A surface that mixes oily side chains with charged ones poses a chemical problem: a binder must cover the nonpolar parts without stranding a charge away from water. The target here, a Cro/CI family transcriptional regulator from Oceanospirillales, offered such a surface, formed by helices and neighbouring loops. The binder was a nanobody, numbered sequentially along its chain. Every structure and binding effect described here was predicted by computation, and none was measured.

Target sequence: MNTYQKLLKRFDGNKSRVAKALGISQPAVTQWKGVIPRSQADRVDELTGGEISIAEIVRDHRRARQVRDK

Starting nanobody: QVQLAETGGGLVQPGGARTLSCAASESGARIVITGWYRQAPGKPRELVAEIYFNGIISYGDSLKGRFTISRDNAANTVNLQMNNLAPEDTALYYCNALALVSRRLYTYWGQGTQVTVSS

In silico complex, binder last:
């Protein structure tokens, strides 16, 4: 389970709840396409008390790029 | 680590109004979302309203502007103002919270308070 899936699970599978907790629109969360953007890493880390860390978000972002570039 | 106590339930005449209050008692927790849910007999539990730590508010789809959620910082409560009540609003109303406790988000539920709209 990647960092996006963990975050979504903590908000009851609800993208709208994730969006509101981060102060962004629900369409913006949909545009993530299942990967938390680097621009949101600090907010997600803070929101979750480090359960979902900046380092883990960056790792998942790098993995997503590697898959796409293959 | 979070305890939720609902007050304000009871019997109401059709067209009446009622305010429900949710008091949170917590130790070592930061509340992210406080909300009100309701469940009528034989129906699934549904979101009525919720308020986020950053002040954003969201309402359930079927409420049509009759219900208002607010935070009372002086009383440390989250309140649900219900207006123009109808028999279909009869339900057990639950306070709910999503809270950060020891570096993890957990969901907490109150025991519920009954609102009954008489025919």
């Amino acid at each position: 389970m990647n960092t996006y899936q963990k975050l979504l699970k903590r908000f009851d599978g609800n993208k709208s709840r994730v969006a509101k907790a981060l102060g962004i629109s629900q369409p913006a969360v949909t545009q993530w396409k299942g990967v938390i953007p680097r621009s949101q890493a600090d907010r997600v880390d803070e929101l979750t008390g480090g359960e979902i860390s900046i380092a883990e978000i960056v790792r998942d972002h790098r993995r997503a790029r590697q898959v796409r570039d293959k | 680590q979070v305890q939720l106590a609902e007050t304000g339930g009871g019997l109401v005449q059709p067209g009446g109004a009622r305010t429900l209050s949710c008091a949170a008692s917590e130790s070592g927790a930061r509340i992210v979302i406080t909300g009100w849910y309701r469940q009528a007999p034989g129906k699934p539990r549904e979101l009525v309203a919720e308020i986020y730590f950053n002040g954003i508010i969201s309402y359930g789809d079927s409420l049509k502007g009759r219900f208002t959620i607010s935070r009372d910082n002086a009383a440390n409560t989250v309140n649900l103002q219900m207006n123009n009540l109808a028999p279909e609003d009869t339900a057990l109303y639950y306070c709910n919270a999503l809270a950060l406790v020891s570096r993890r988000l957990y969901t907490y539920w109150g025991q519920g308070t009954q609102v009954t709209v008489s025919s």

Each trial altered the baseline, meaning the best design up to that point.

The first trial changed asparagine 54 to tryptophan and arginine 103 to asparagine, and predicted binding was sharply reduced. Asn54 in CDR2 and Arg103 in CDR3 had been hydrogen-bonded to the target backbone at Lys20 and Gly49, respectively. The variant had no reliable pose, so the loss of these bonds was only a possible cause.

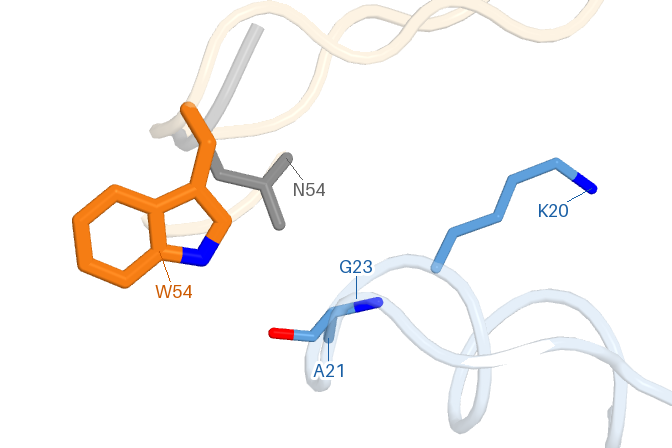
Asparagine 54 to tryptophan, overlaid on the earlier pose near target Lys20, Ala21 and Gly23, with the old side chain gray, the new one orange and target residues blue. In every panel, a dashed line is a polar contact in that particular model; the description keeps to bonds found in a majority of the models.

Changing tyrosine 52 to serine and phenylalanine 53 to leucine, both in CDR2, ranked far lower. Tyr52 had lain against the target's Arg17, Lys20 and Ala21, whereas Phe53 only grazed Ala21 and Leu47. Serine probably could not cover what the ring had, though either change might have explained why the complex became uncertain.

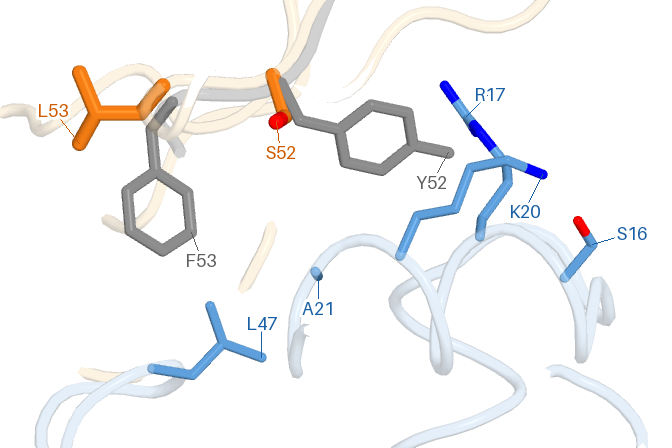
Tyrosine 52 to serine and phenylalanine 53 to leucine, overlaid on the earlier pose near target Arg17, Lys20, Ala21 and Leu47.

With isoleucine 56 changed to glutamate and serine 58 to methionine, the modelled interface deteriorated badly. Both original CDR2 residues had rested on the target's Lys20. Glutamate might seem a natural partner, but lysine also has a hydrocarbon stem, which isoleucine may have suited better. No convincing pose emerged.

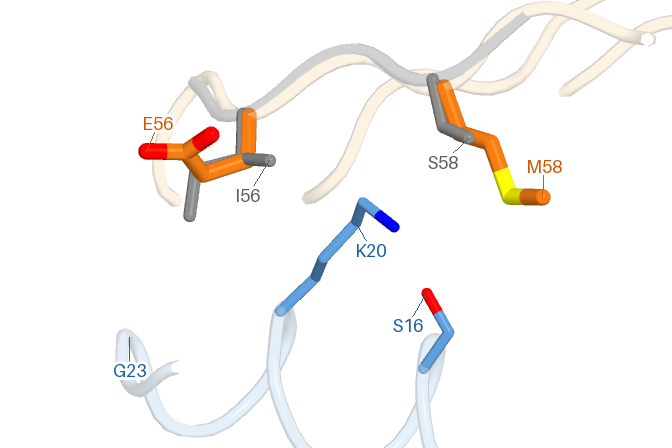
Isoleucine 56 to glutamate and serine 58 to methionine, overlaid on the earlier pose near target Ser16, Lys20 and Gly23.

Isoleucine 33 to alanine, together with leucine 98 to methionine, was expected to hurt greatly. The original residues had converged on the target's Phe11 from CDR1 and CDR3. Shortening one and making the other more flexible may have loosened the fit around that ring, and the nanobody could no longer be placed with confidence.

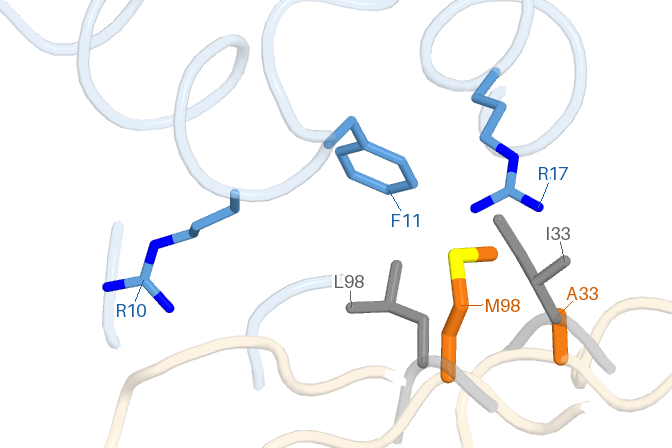
Isoleucine 33 to alanine and leucine 98 to methionine, with target Arg10, Phe11 and Arg17.

The next trial, isoleucine 56 to aspartate with serine 58 to tryptophan, ranked far below the baseline. Again an acid and a larger side chain had replaced the residues touching the target's Lys20, and again the pose was unreliable. Charge at 56 and crowding at 58 remained equally possible explanations.

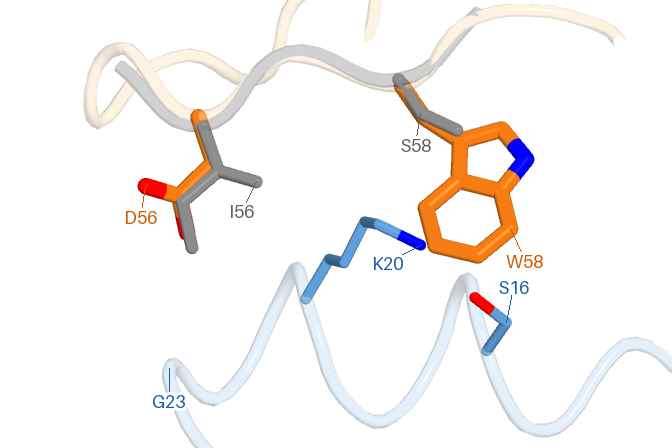
Isoleucine 56 to aspartate and serine 58 to tryptophan, overlaid on the earlier pose near target Ser16, Lys20 and Gly23.

Predicted binding fell steeply when tyrosine 52 became isoleucine and leucine 100 became phenylalanine. The pair removed the ring beside the target's Arg17, Lys20 and Ala21, and added one in CDR3 where leucine had met Thr48 and Gly49. Lost coverage or excess bulk could have left the pose in doubt.

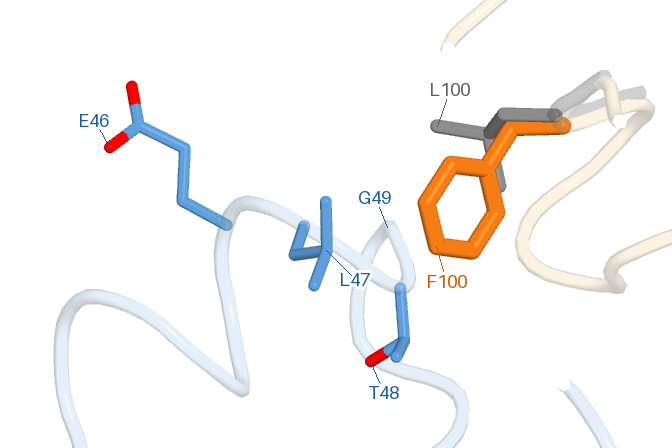
Leucine 100 to phenylalanine, overlaid on the earlier pose near target Leu47, Thr48 and Gly49.

Valine 32 to methionine and glutamate 50 to tyrosine made the modelled interface much worse. Val32 in CDR1 had touched the target's Phe11 and Leu47, while Glu50 in CDR2 had formed a salt bridge with Arg17. Neutral tyrosine could not supply that charge pairing, a plausible reason why no dependable complex formed.

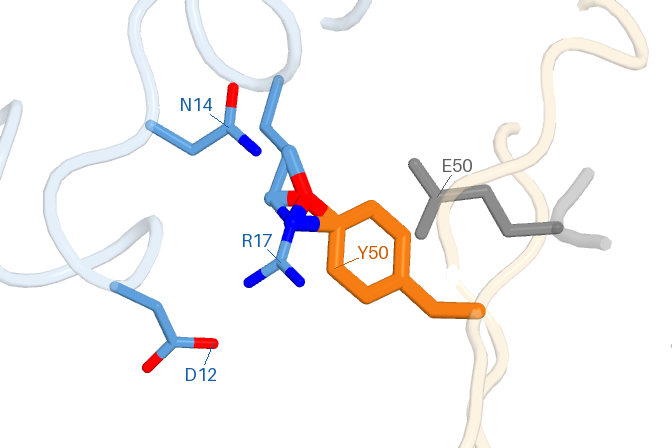
Glutamate 50 to tyrosine, with target Asp12, Asn14 and Arg17.

Combining phenylalanine 53 to leucine with arginine 104 to tyrosine ranked much lower. Phe53 had made only slight contact. Arg104 in CDR3 had leaned on the target's Glu51 but also sat near the positive Arg10. Any relief from that repulsion was not enough to preserve a credible pose.

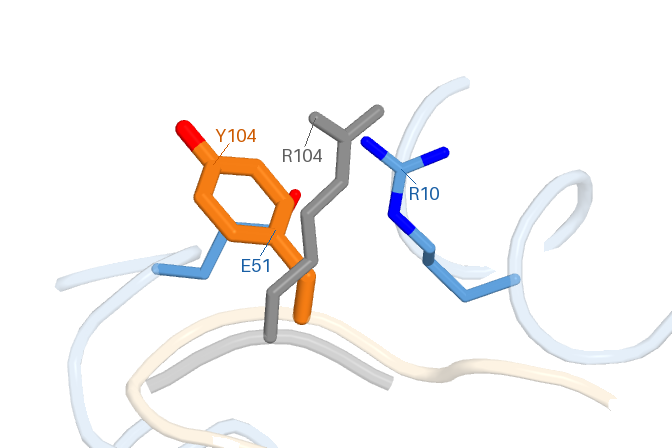
Arginine 104 to tyrosine, overlaid on the earlier pose near target Arg10 and Glu51.

Asparagine 54 to phenylalanine, paired with leucine 105 to glutamate, was expected to hurt severely, and gave no trustworthy pose. Phenylalanine could not replace Asn54's hydrogen bond to the target's Lys20 backbone. Leu105 in CDR3 had packed against Arg10 and Phe11, and a carboxylate, however attractive to the arginine, was probably a poor neighbour for the ring.

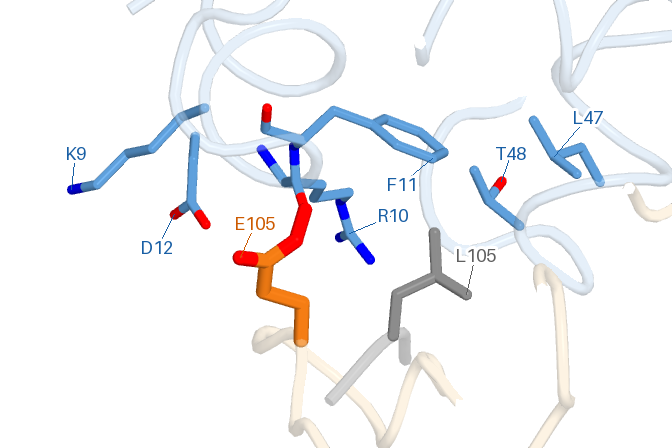
Leucine 105 to glutamate, with target residues including Arg10, Phe11 and Thr48.

When phenylalanine 53 was changed to histidine and serine 58 to alanine, predicted binding improved. Where phenylalanine had merely brushed the target, His53 hydrogen-bonded to the Ala21 backbone and packed against Leu47. Ala58 kept the contact with Lys20, while the binder's Arg103 stopped packing on Gly49. The new bond was an appealing explanation, but neither change was tested alone. Both entered the baseline.

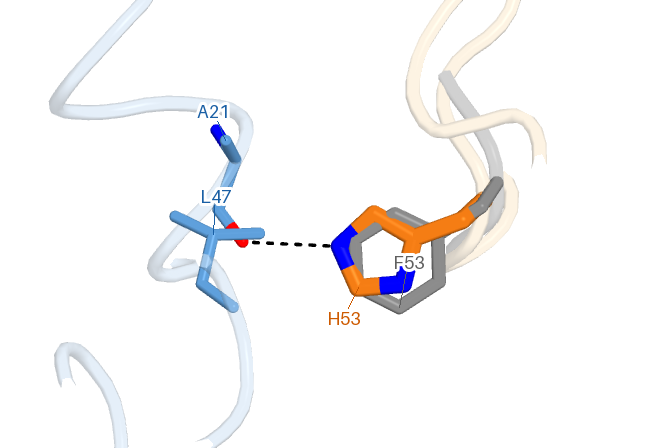
Phenylalanine 53 to histidine, with target Ala21 and Leu47.

Arginine 104 to leucine, by itself, ranked far lower and left the pose unresolved. The arginine had touched the target's Arg10 and Glu51. With tyrosine having fared similarly in a pair, its reach or its attraction to Glu51 seemed to outweigh the nearby like charge.

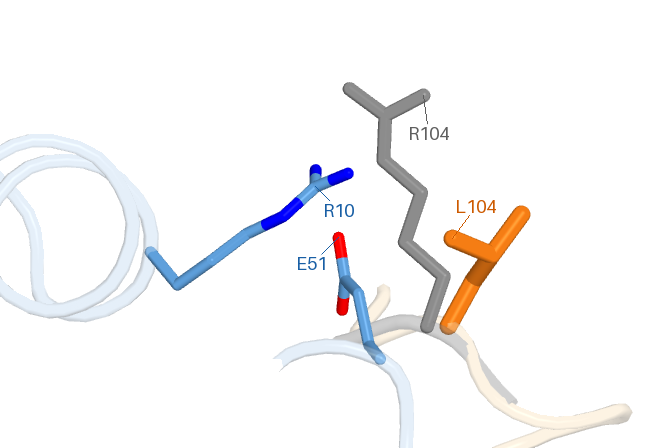
Arginine 104 to leucine, with target Arg10 and Glu51.

The modelled interface improved with leucine 100 to threonine. Thr100 still met the target's Thr48 and Gly49, and the binder's Leu105 gained packing on Thr48 and a backbone hydrogen bond to Glu51. The smaller, more polar side chain may have let CDR3 settle closer, consistent with the earlier result for the pair containing phenylalanine here. Thr100 was carried forward.

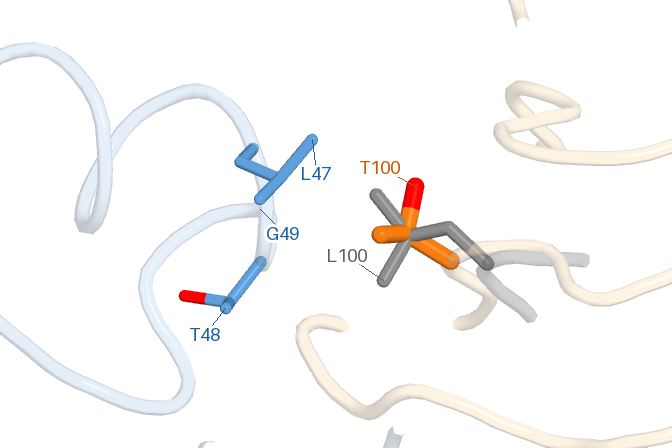
Leucine 100 to threonine, with target Leu47, Thr48 and Gly49.

Valine 32 to proline left predicted binding essentially unchanged. In this baseline valine touched the target's Phe11, whereas proline touched Leu47. The binder's Arg103 gained a hydrogen bond to the Gly50 backbone, but Thr100 lost contact with Thr48. The exchanges apparently balanced, and valine stayed.

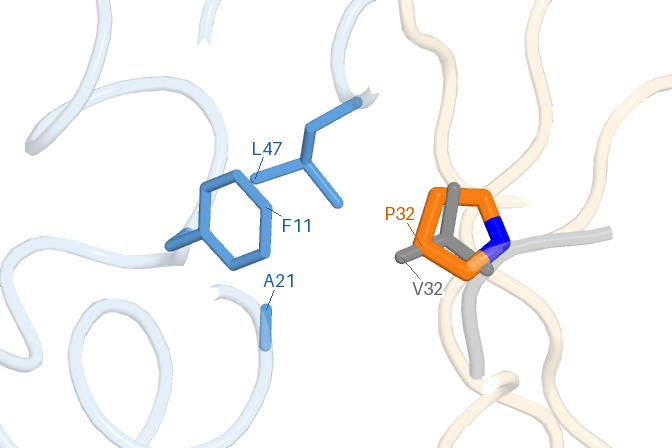
Valine 32 to proline, with target Phe11, Ala21 and Leu47.

Changing valine 32 to tyrosine and histidine 53 to methionine was expected to hurt considerably. Tyrosine brought bulk to the spot beside the target's Phe11, and methionine could not reproduce histidine's bond to the Ala21 backbone. Without a reliable pose or separate tests, the two effects could not be untangled.

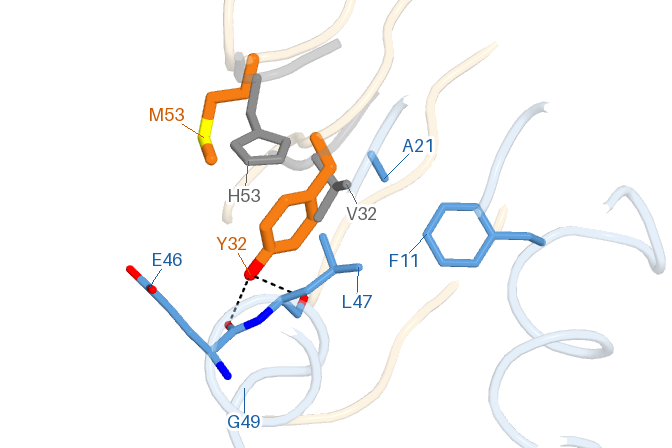
Valine 32 to tyrosine and histidine 53 to methionine, with target residues including Phe11, Ala21 and Leu47.

Arginine 30 to asparagine with glutamate 50 to isoleucine greatly reduced predicted binding, leaving the nanobody's placement uncertain. Arg30 in CDR1 had hydrogen-bonded to the target's Glu46 backbone, perhaps beyond asparagine's reach. Isoleucine, like tyrosine earlier, removed the charge that had paired with Arg17.

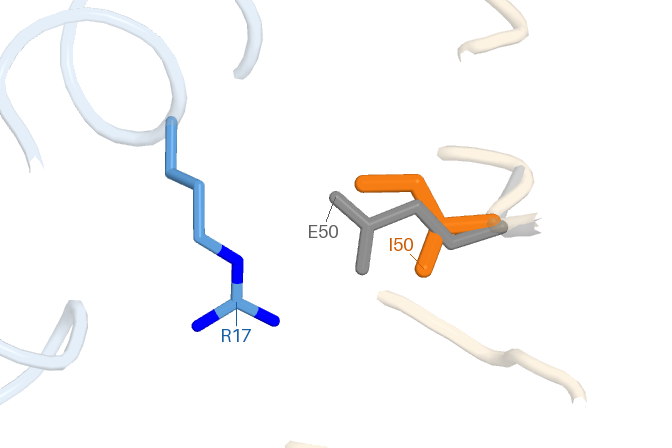
Glutamate 50 to isoleucine, overlaid on the earlier pose near target Arg17.

Threonine 34 to isoleucine in CDR1 and tyrosine 106 to arginine in CDR3 together ranked higher, and both were kept. Neither position touched the target consistently, before or after. Elsewhere, the binder's Arg103 gained a hydrogen bond to the Gly50 backbone, while Arg104 lost its packing on Glu51 and Leu105 its packing on Thr48. These contacts did not explain the gain, which may have come from loop shape.

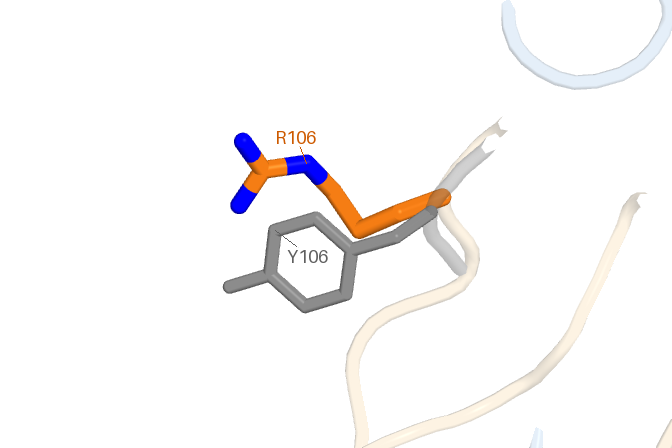
Tyrosine 106 to arginine, with no target residue near enough to be drawn.

That design was the best overall. With Ile34, His53, Ala58, Thr100 and Arg106, it ranked far above the starting nanobody and had a confidently predicted interface.

Final nanobody: QVQLAETGGGLVQPGGARTLSCAASESGARIVIIGWYRQAPGKPRELVAEIYHNGIIAYGDSLKGRFTISRDNAANTVNLQMNNLAPEDTALYYCNALATVSRRLRTYWGQGTQVTVSS

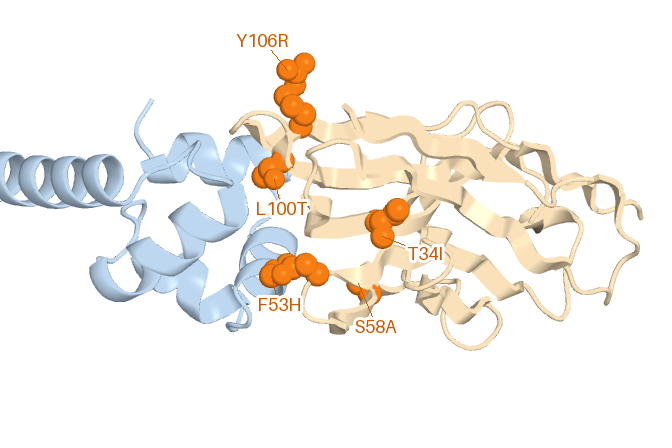
The whole final complex, with the target pale blue, the binder pale orange and side chains that differ from the start as orange spheres.

For this target, the predictions favored compact nonpolar side chains around its Phe11 and Leu47, supplied by the binder's Val32, Ile33, Leu98 and Leu105. Along the helix bearing Arg17, Lys20 and Ala21, they favored an acid at binder position 50, an aromatic ring at 52, a nonpolar residue at 56 and a small one at 58. Exposed target backbone was best met by hydrogen-bonding side chains: Arg30 at Glu46, His53 at Ala21, Asn54 at Lys20 and Arg103 at Gly50. Binder position 100 preferred threonine to leucine, and 104 preferred arginine despite having no steady contact in the final model.

The predictions argued against bulk at binder positions 32, 58 and 100, acids at 56 and 105, and giving up the salt bridge or the backbone hydrogen bonds. Those warnings came from paired changes and are therefore tentative. Only the preferences at 100 and 104, and the tolerance of proline at 32, rested on single changes.